User: What does the starting design look like? The target is HpyO, a Klebsiella FAD-dependent urate hydroxylase-like protein, and the binder is a 70-residue minibinder.

Target: MKRIAIVGVGPTGIYTFYELVKRGEPLAITLFEKEAQAGVGMPYSDDNTAAQMLANIASIEIPSIDLTYLQWLQQQSDDWLAARGLERHALHERQFLPRVILGEYYRDRFLYLVERARDVGFVISVCESCEVTDIAVQPTGIAIHTDSAADPVIVDLVAIATGHLWPEEERASRQYFPARGPA

Starting binder: EDITIELPDNFVLILRDNPDGSITISEWLLTPDGELILIASFTVKKGLEIDIFVNEDGFTVVILTPKDSQ

Model: The binder pairs with target strands through backbone hydrogen bonds: its T43 and K45 with target I135, its V62 with target I160, and its L64 with target V158. Binder F42, L48 and L64 gather around target I135, while binder F59 rests against target P11, T12 and Y15. All structures here are modeled, so every effect on binding is a prediction, not a measurement.

User: What happens with E27→D/G34→R/V62→D in the binder?

Model: The calculation strongly disfavors this variant and finds no reliable placement. Binder V62 lies against target I160, where a carboxylate would plausibly be costly to bury, though the other swaps may contribute.

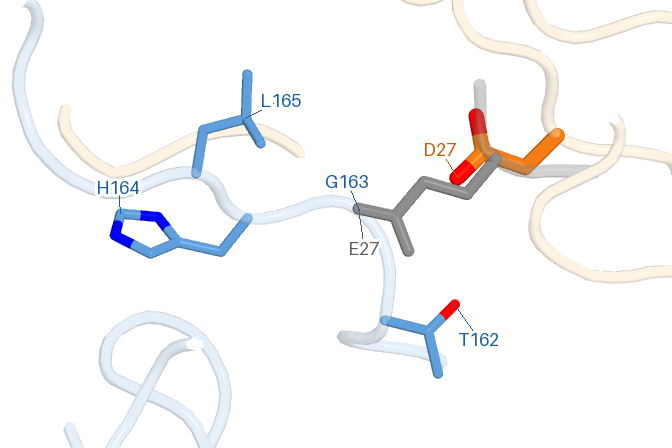
E27→D near target G163 and H164, with the old side chain gray, the new one orange and target residues blue. Throughout, dashed lines are the polar contacts of just the one model drawn; the text follows the consensus of the predictions, so the two can differ.

User: And D9→E/F11→H?

Model: Predicted stability is essentially unchanged, so the start remains the running best. Binder residue 11 trades target M42 for H164, while binder E9 approaches the like charge of target E168.

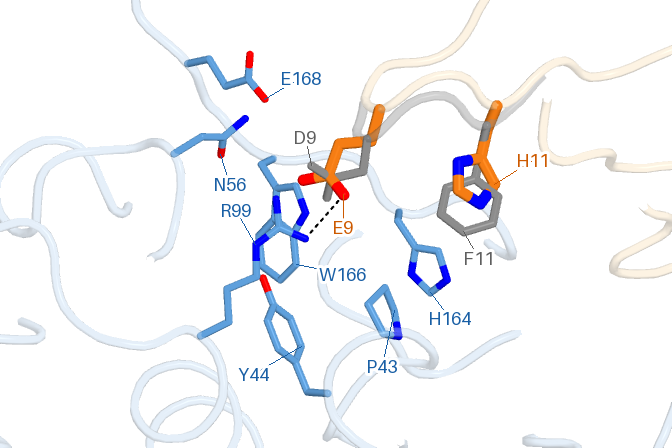
D9→E/F11→H with target N56, H164, W166 and E168.

User: How about I39→V/K46→P/V61→T?

Model: The calculation has no real preference, and the swaps are dropped. Binder residue 39 loses its backbone hydrogen bond to target K34, binder T61 settles against target A159, and binder P46 stays peripheral.

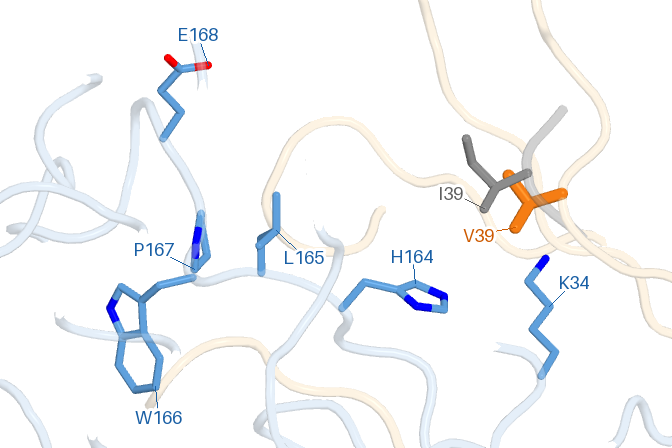
I39→V with target K34 and H164.

User: What does W28→D/A40→R do?

Model: It is predicted to stabilize the complex and becomes the running best. Binder residue 28 makes no lasting contact either way, and binder R40 only grazes target G8 and H164. The benefit may come from repositioning: binder T43 gains backbone pairing with target T133, and binder F59 reaches target W166.

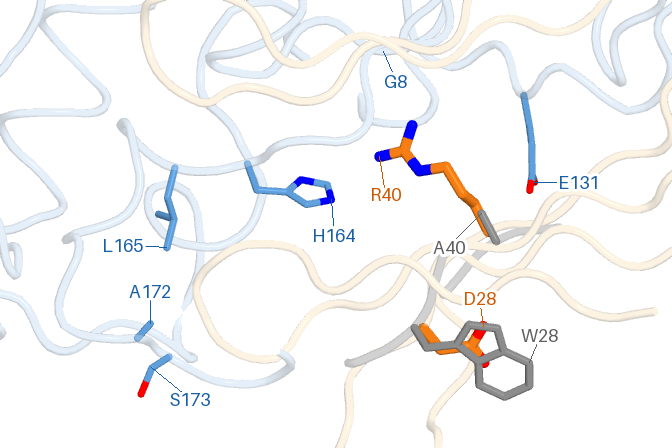
W28→D/A40→R with target G8, E131 and H164.

User: From there, L7→Y/R40→E/V62→R?

Model: This is predicted to destabilize the complex severely, leaving no dependable arrangement. Charge at binder position 62, beside hydrophobic target I160, is again a suspect, but so is the charge reversal at binder position 40.

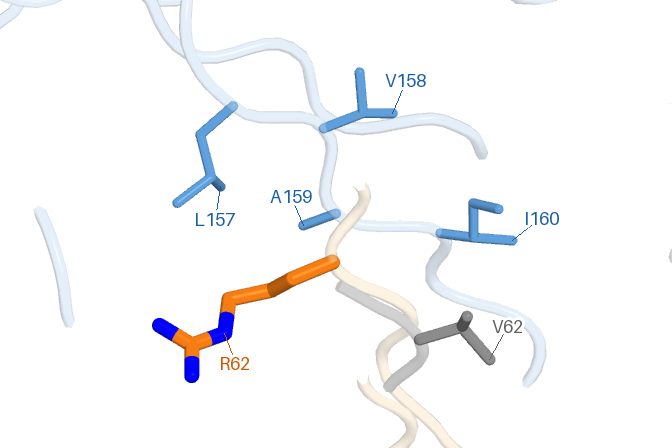
V62→R laid onto the earlier design's pose, with target L157 through I160.

User: What about L7→S/L48→A/F59→H?

Model: The calculation disfavors it. Binder L48 covers target I135, A136, V137 and I142, whereas alanine only skims V137. Binder H59 keeps target T12 and Y15 but loses P11 and W166. Reduced hydrophobic coverage is a likely cost.

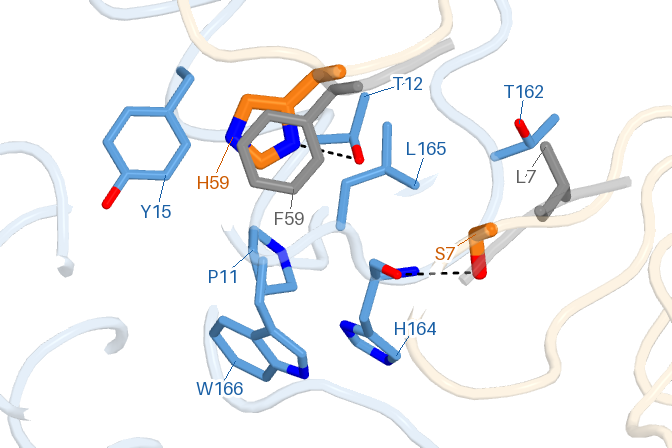
L7→S/F59→H with target T12, Y15, H164 and L165.

User: And F11→I/V44→T/L48→T?

Model: Strong destabilization is predicted, with no credible binding position. The variant removes binder F11's ring from target M42 and H164 and puts small, polar threonines near the nonpolar patch around target I135. Either could matter.

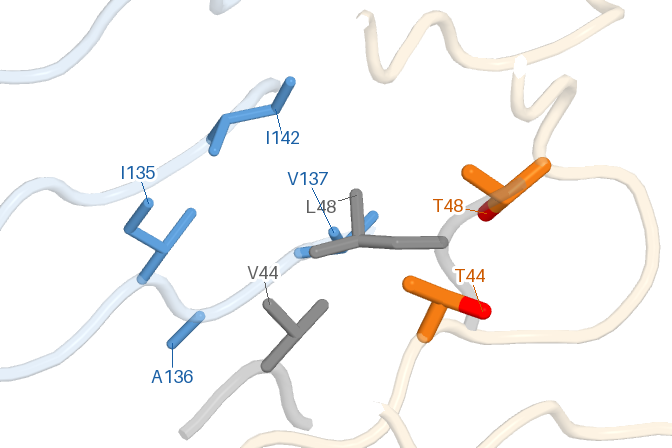
V44→T/L48→T with target I135, A136, V137 and I142.

User: How does E6→L/G47→S/L64→R fare?

Model: It is heavily disfavored by the calculation, which cannot place it with confidence. Binder L64 nestles among target I135, V158 and I160, a setting that probably suits arginine poorly. The other replaced residues have little target contact.

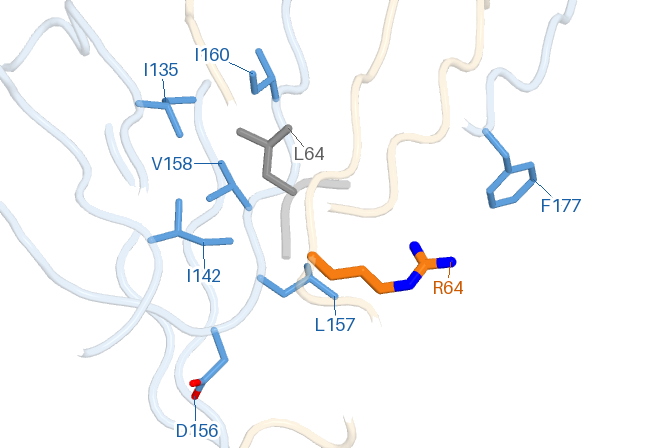
L64→R with target I135, V158 and I160.

User: What comes of F11→R/I39→V/V44→L?

Model: The swaps are predicted to destabilize the complex. Binder L44 gains contact with target I135, but binder R11 leaves target M42 and H164. Backbone hydrogen bonds also disappear between binder residue 39 and target K34, and between binder T43 and target T133.

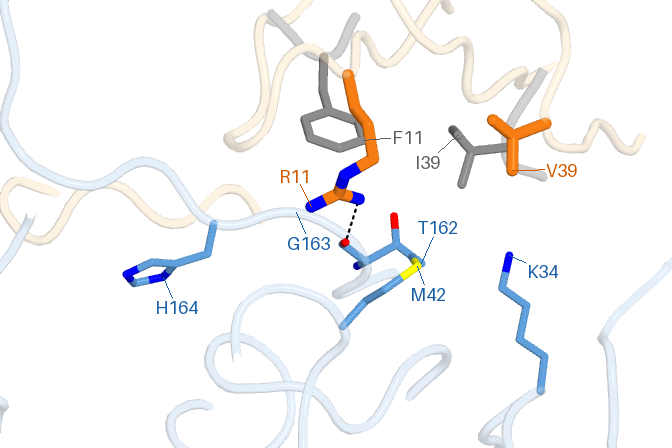
F11→R/I39→V with target K34, M42 and H164.

User: And V54→R/T60→V/V62→I?

Model: The calculation favors this variant, making it the running best. Binder V60 forms backbone hydrogen bonds with target T162, which threonine only brushed, and binder I62 keeps its hold on target I160. Binder E27 and R40 now hydrogen-bond to the backbone of target G163 and A161, respectively, while binder R54 stays clear. Extended strand pairing may explain the gain.

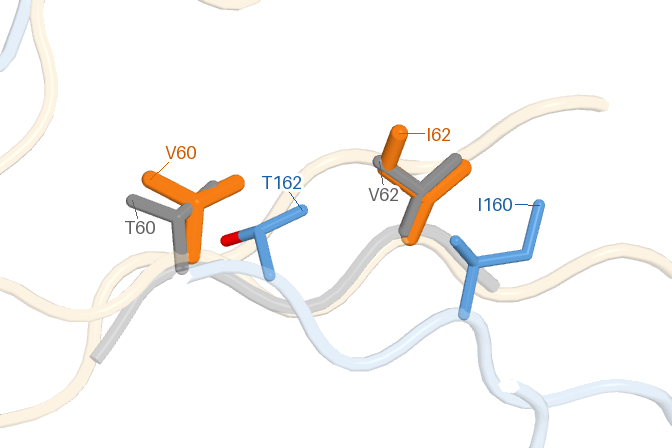
T60→V/V62→I with target I160 and T162.

User: What about L13→P/L48→F/I62→T?

Model: A large destabilization is predicted. Binder F48 retains leucine's partners, but binder P13 loses target T162, and binder T62 keeps only its backbone pairing with target I160. Proline may also distort its strand, and binder E56 ends up near like-charged target E19.

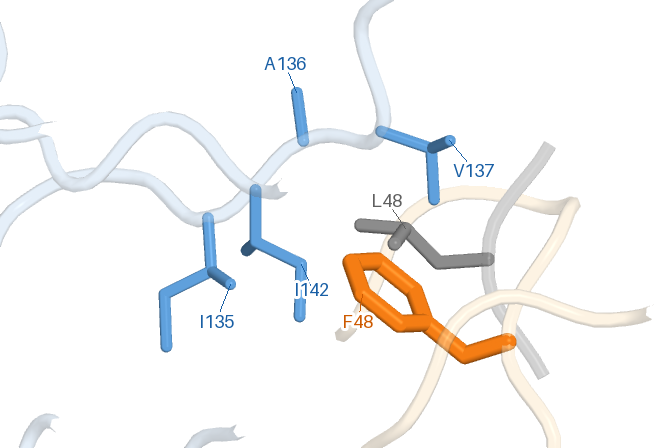
L48→F with target I135, A136, V137 and I142.

User: How about D9→G/E27→K/D57→M?

Model: This one is disfavored by the calculation. Binder K27 forms a salt bridge with target E169, and binder M57 meets target Y15 and P63. Those gains apparently fail to offset lost hydrogen bonds, including binder D9 to target W166, binder E27 to target G163 and binder R40 to target A161.

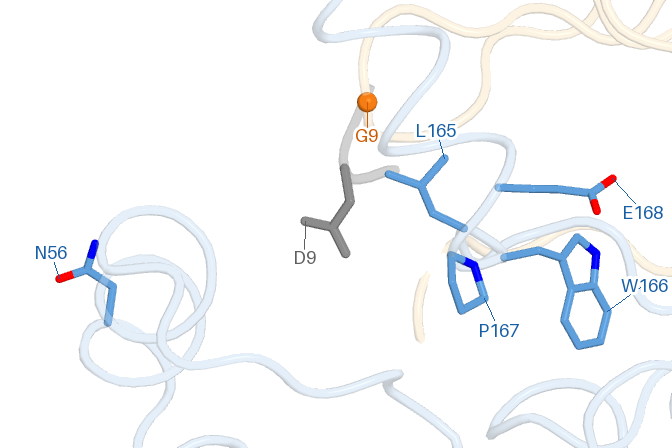
D9→G with target N56, L165 and W166.

User: And D57→P/F59→T?

Model: The pair is predicted to destabilize the complex. Binder F59 spans target T12, G163 and L165, while the smaller threonine reaches only T12, a plausible cost. Binder P57 loses a marginal contact with target P63.

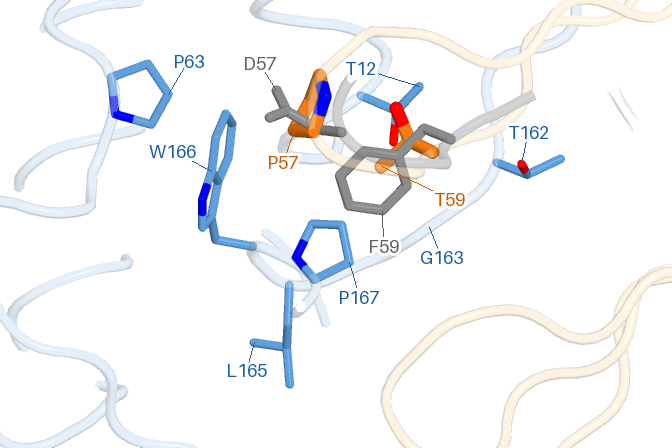
D57→P/F59→T with target T12, P63, G163 and L165.

User: What does P8→E/F59→M do?

Model: It comes out about even in the calculation and is not kept. Binder M59 covers target T12, Y15, L165 and W166, and binder E8 forms a salt bridge with target R171. Lost hydrogen bonds from binder R40 and V60 may cancel those gains.

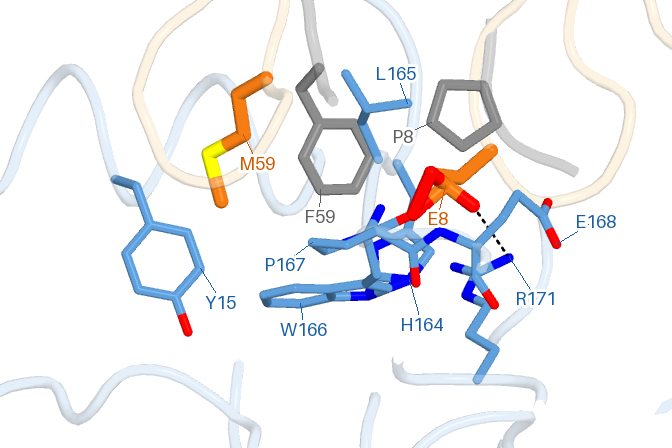
P8→E/F59→M with target Y15, L165, W166 and R171.

User: How does T43→I/V60→I/V61→T fare?

Model: It is predicted to stabilize the complex and takes over as the running best. Binder residues 43 and 60 keep their backbone bonds, binder residue 61 loses target A159, and binder D9 gains a hydrogen bond to target N56. These modest changes do not clearly explain the improvement.

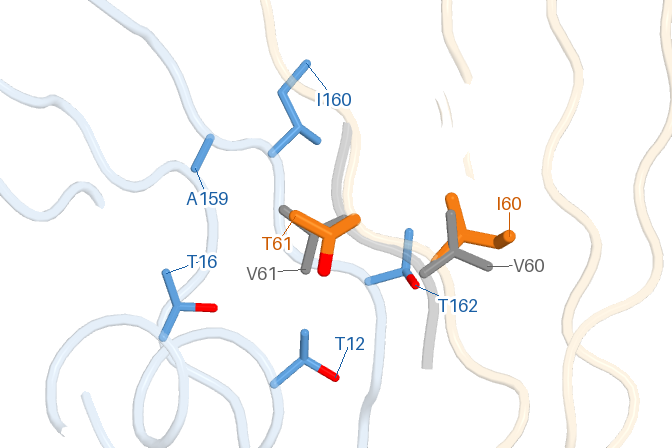
V60→I/V61→T with target T12, A159, I160 and T162.

User: And I43→L/K46→R/T65→N?

Model: The calculation disfavors it, despite added contact between binder L43 and target D134 and new polar links to target R180. Binder residue 65 loosens against target L157. Both I43 and T65 in the binder are beta-branched, so replacing them may also weaken its strands.

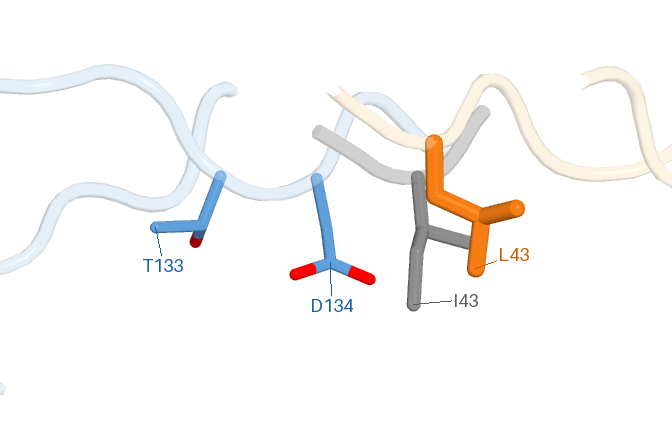
I43→L with target T133 and D134.

User: What about L29→F/E49→D?

Model: No appreciable change is predicted, and the running best stands. Either side chain at binder position 29 lies against target W166, and neither acid at binder position 49 engages the target.

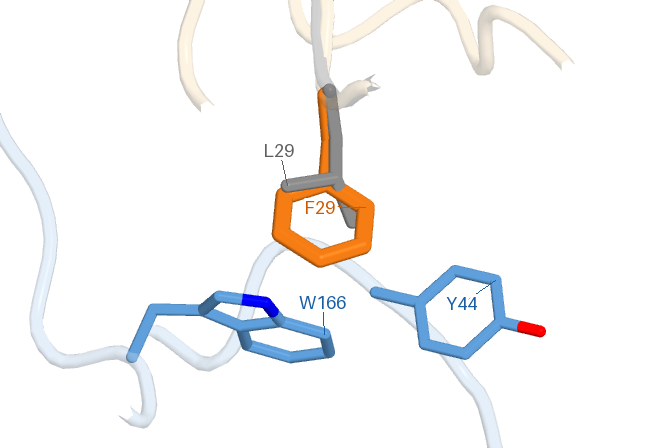
L29→F with target Y44 and W166, the old binder laid onto the new pose.

User: And F42→V/E49→D/I60→V?

Model: The calculation favors this variant, the new running best. Binder V42 gives up target I160 but adds D134, keeping V132, T133 and I135. Binder K45 closes onto target I135, binder V60 preserves its backbone bonds, and binder D49 remains uninvolved. Valine may let the strands sit more snugly, though no swap is isolated.

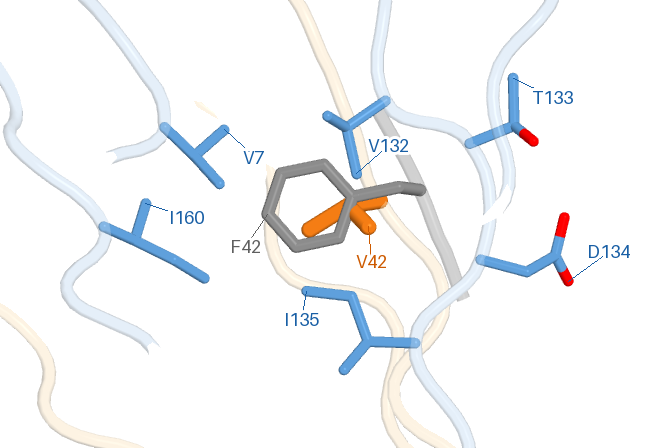
F42→V with target V132 through I135 and I160.

User: Which design is best overall?

Model: That last variant, which the calculation favors by a wide margin over the start, with a confidently modeled interface. It carries W28→D/A40→R/F42→V/T43→I/E49→D/V54→R/T60→V/V61→T/V62→I.

Final binder: EDITIELPDNFVLILRDNPDGSITISEDLLTPDGELILIRSVIVKKGLDIDIFRNEDGFVTIILTPKDSQ

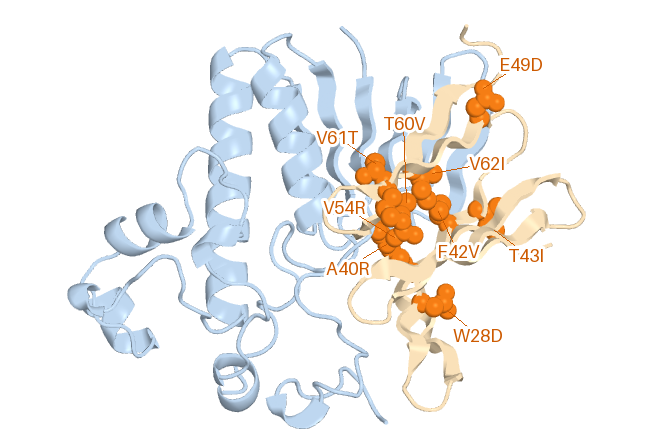
The final complex, with the target pale blue, the binder pale orange and side chains that differ from the start as orange spheres.

User: What does this target want from a binder?

Model: The predictions favor backbone pairing on both sides of a hydrophobic patch. Binder residues 43 and 45 pair with target T133 and I135, and binder residues 60, 62 and 64 with target T162, I160 and V158. Valine or isoleucine suits binder positions 42, 43, 60 and 62, while leucines at 48 and 64 cover the patch around target I135.

At the edges, the predictions favor a sizable nonpolar side chain at binder position 59 and a ring at 11, with binder E27 and R40 hydrogen-bonding to the target backbone. They argue against charged or polar residues at binder positions 48, 62 and 64, shrinking 48 or 59, proline at 13, and trading established hydrogen bonds for peripheral salt bridges. Since every variant combines swaps, each single-position preference remains an inference.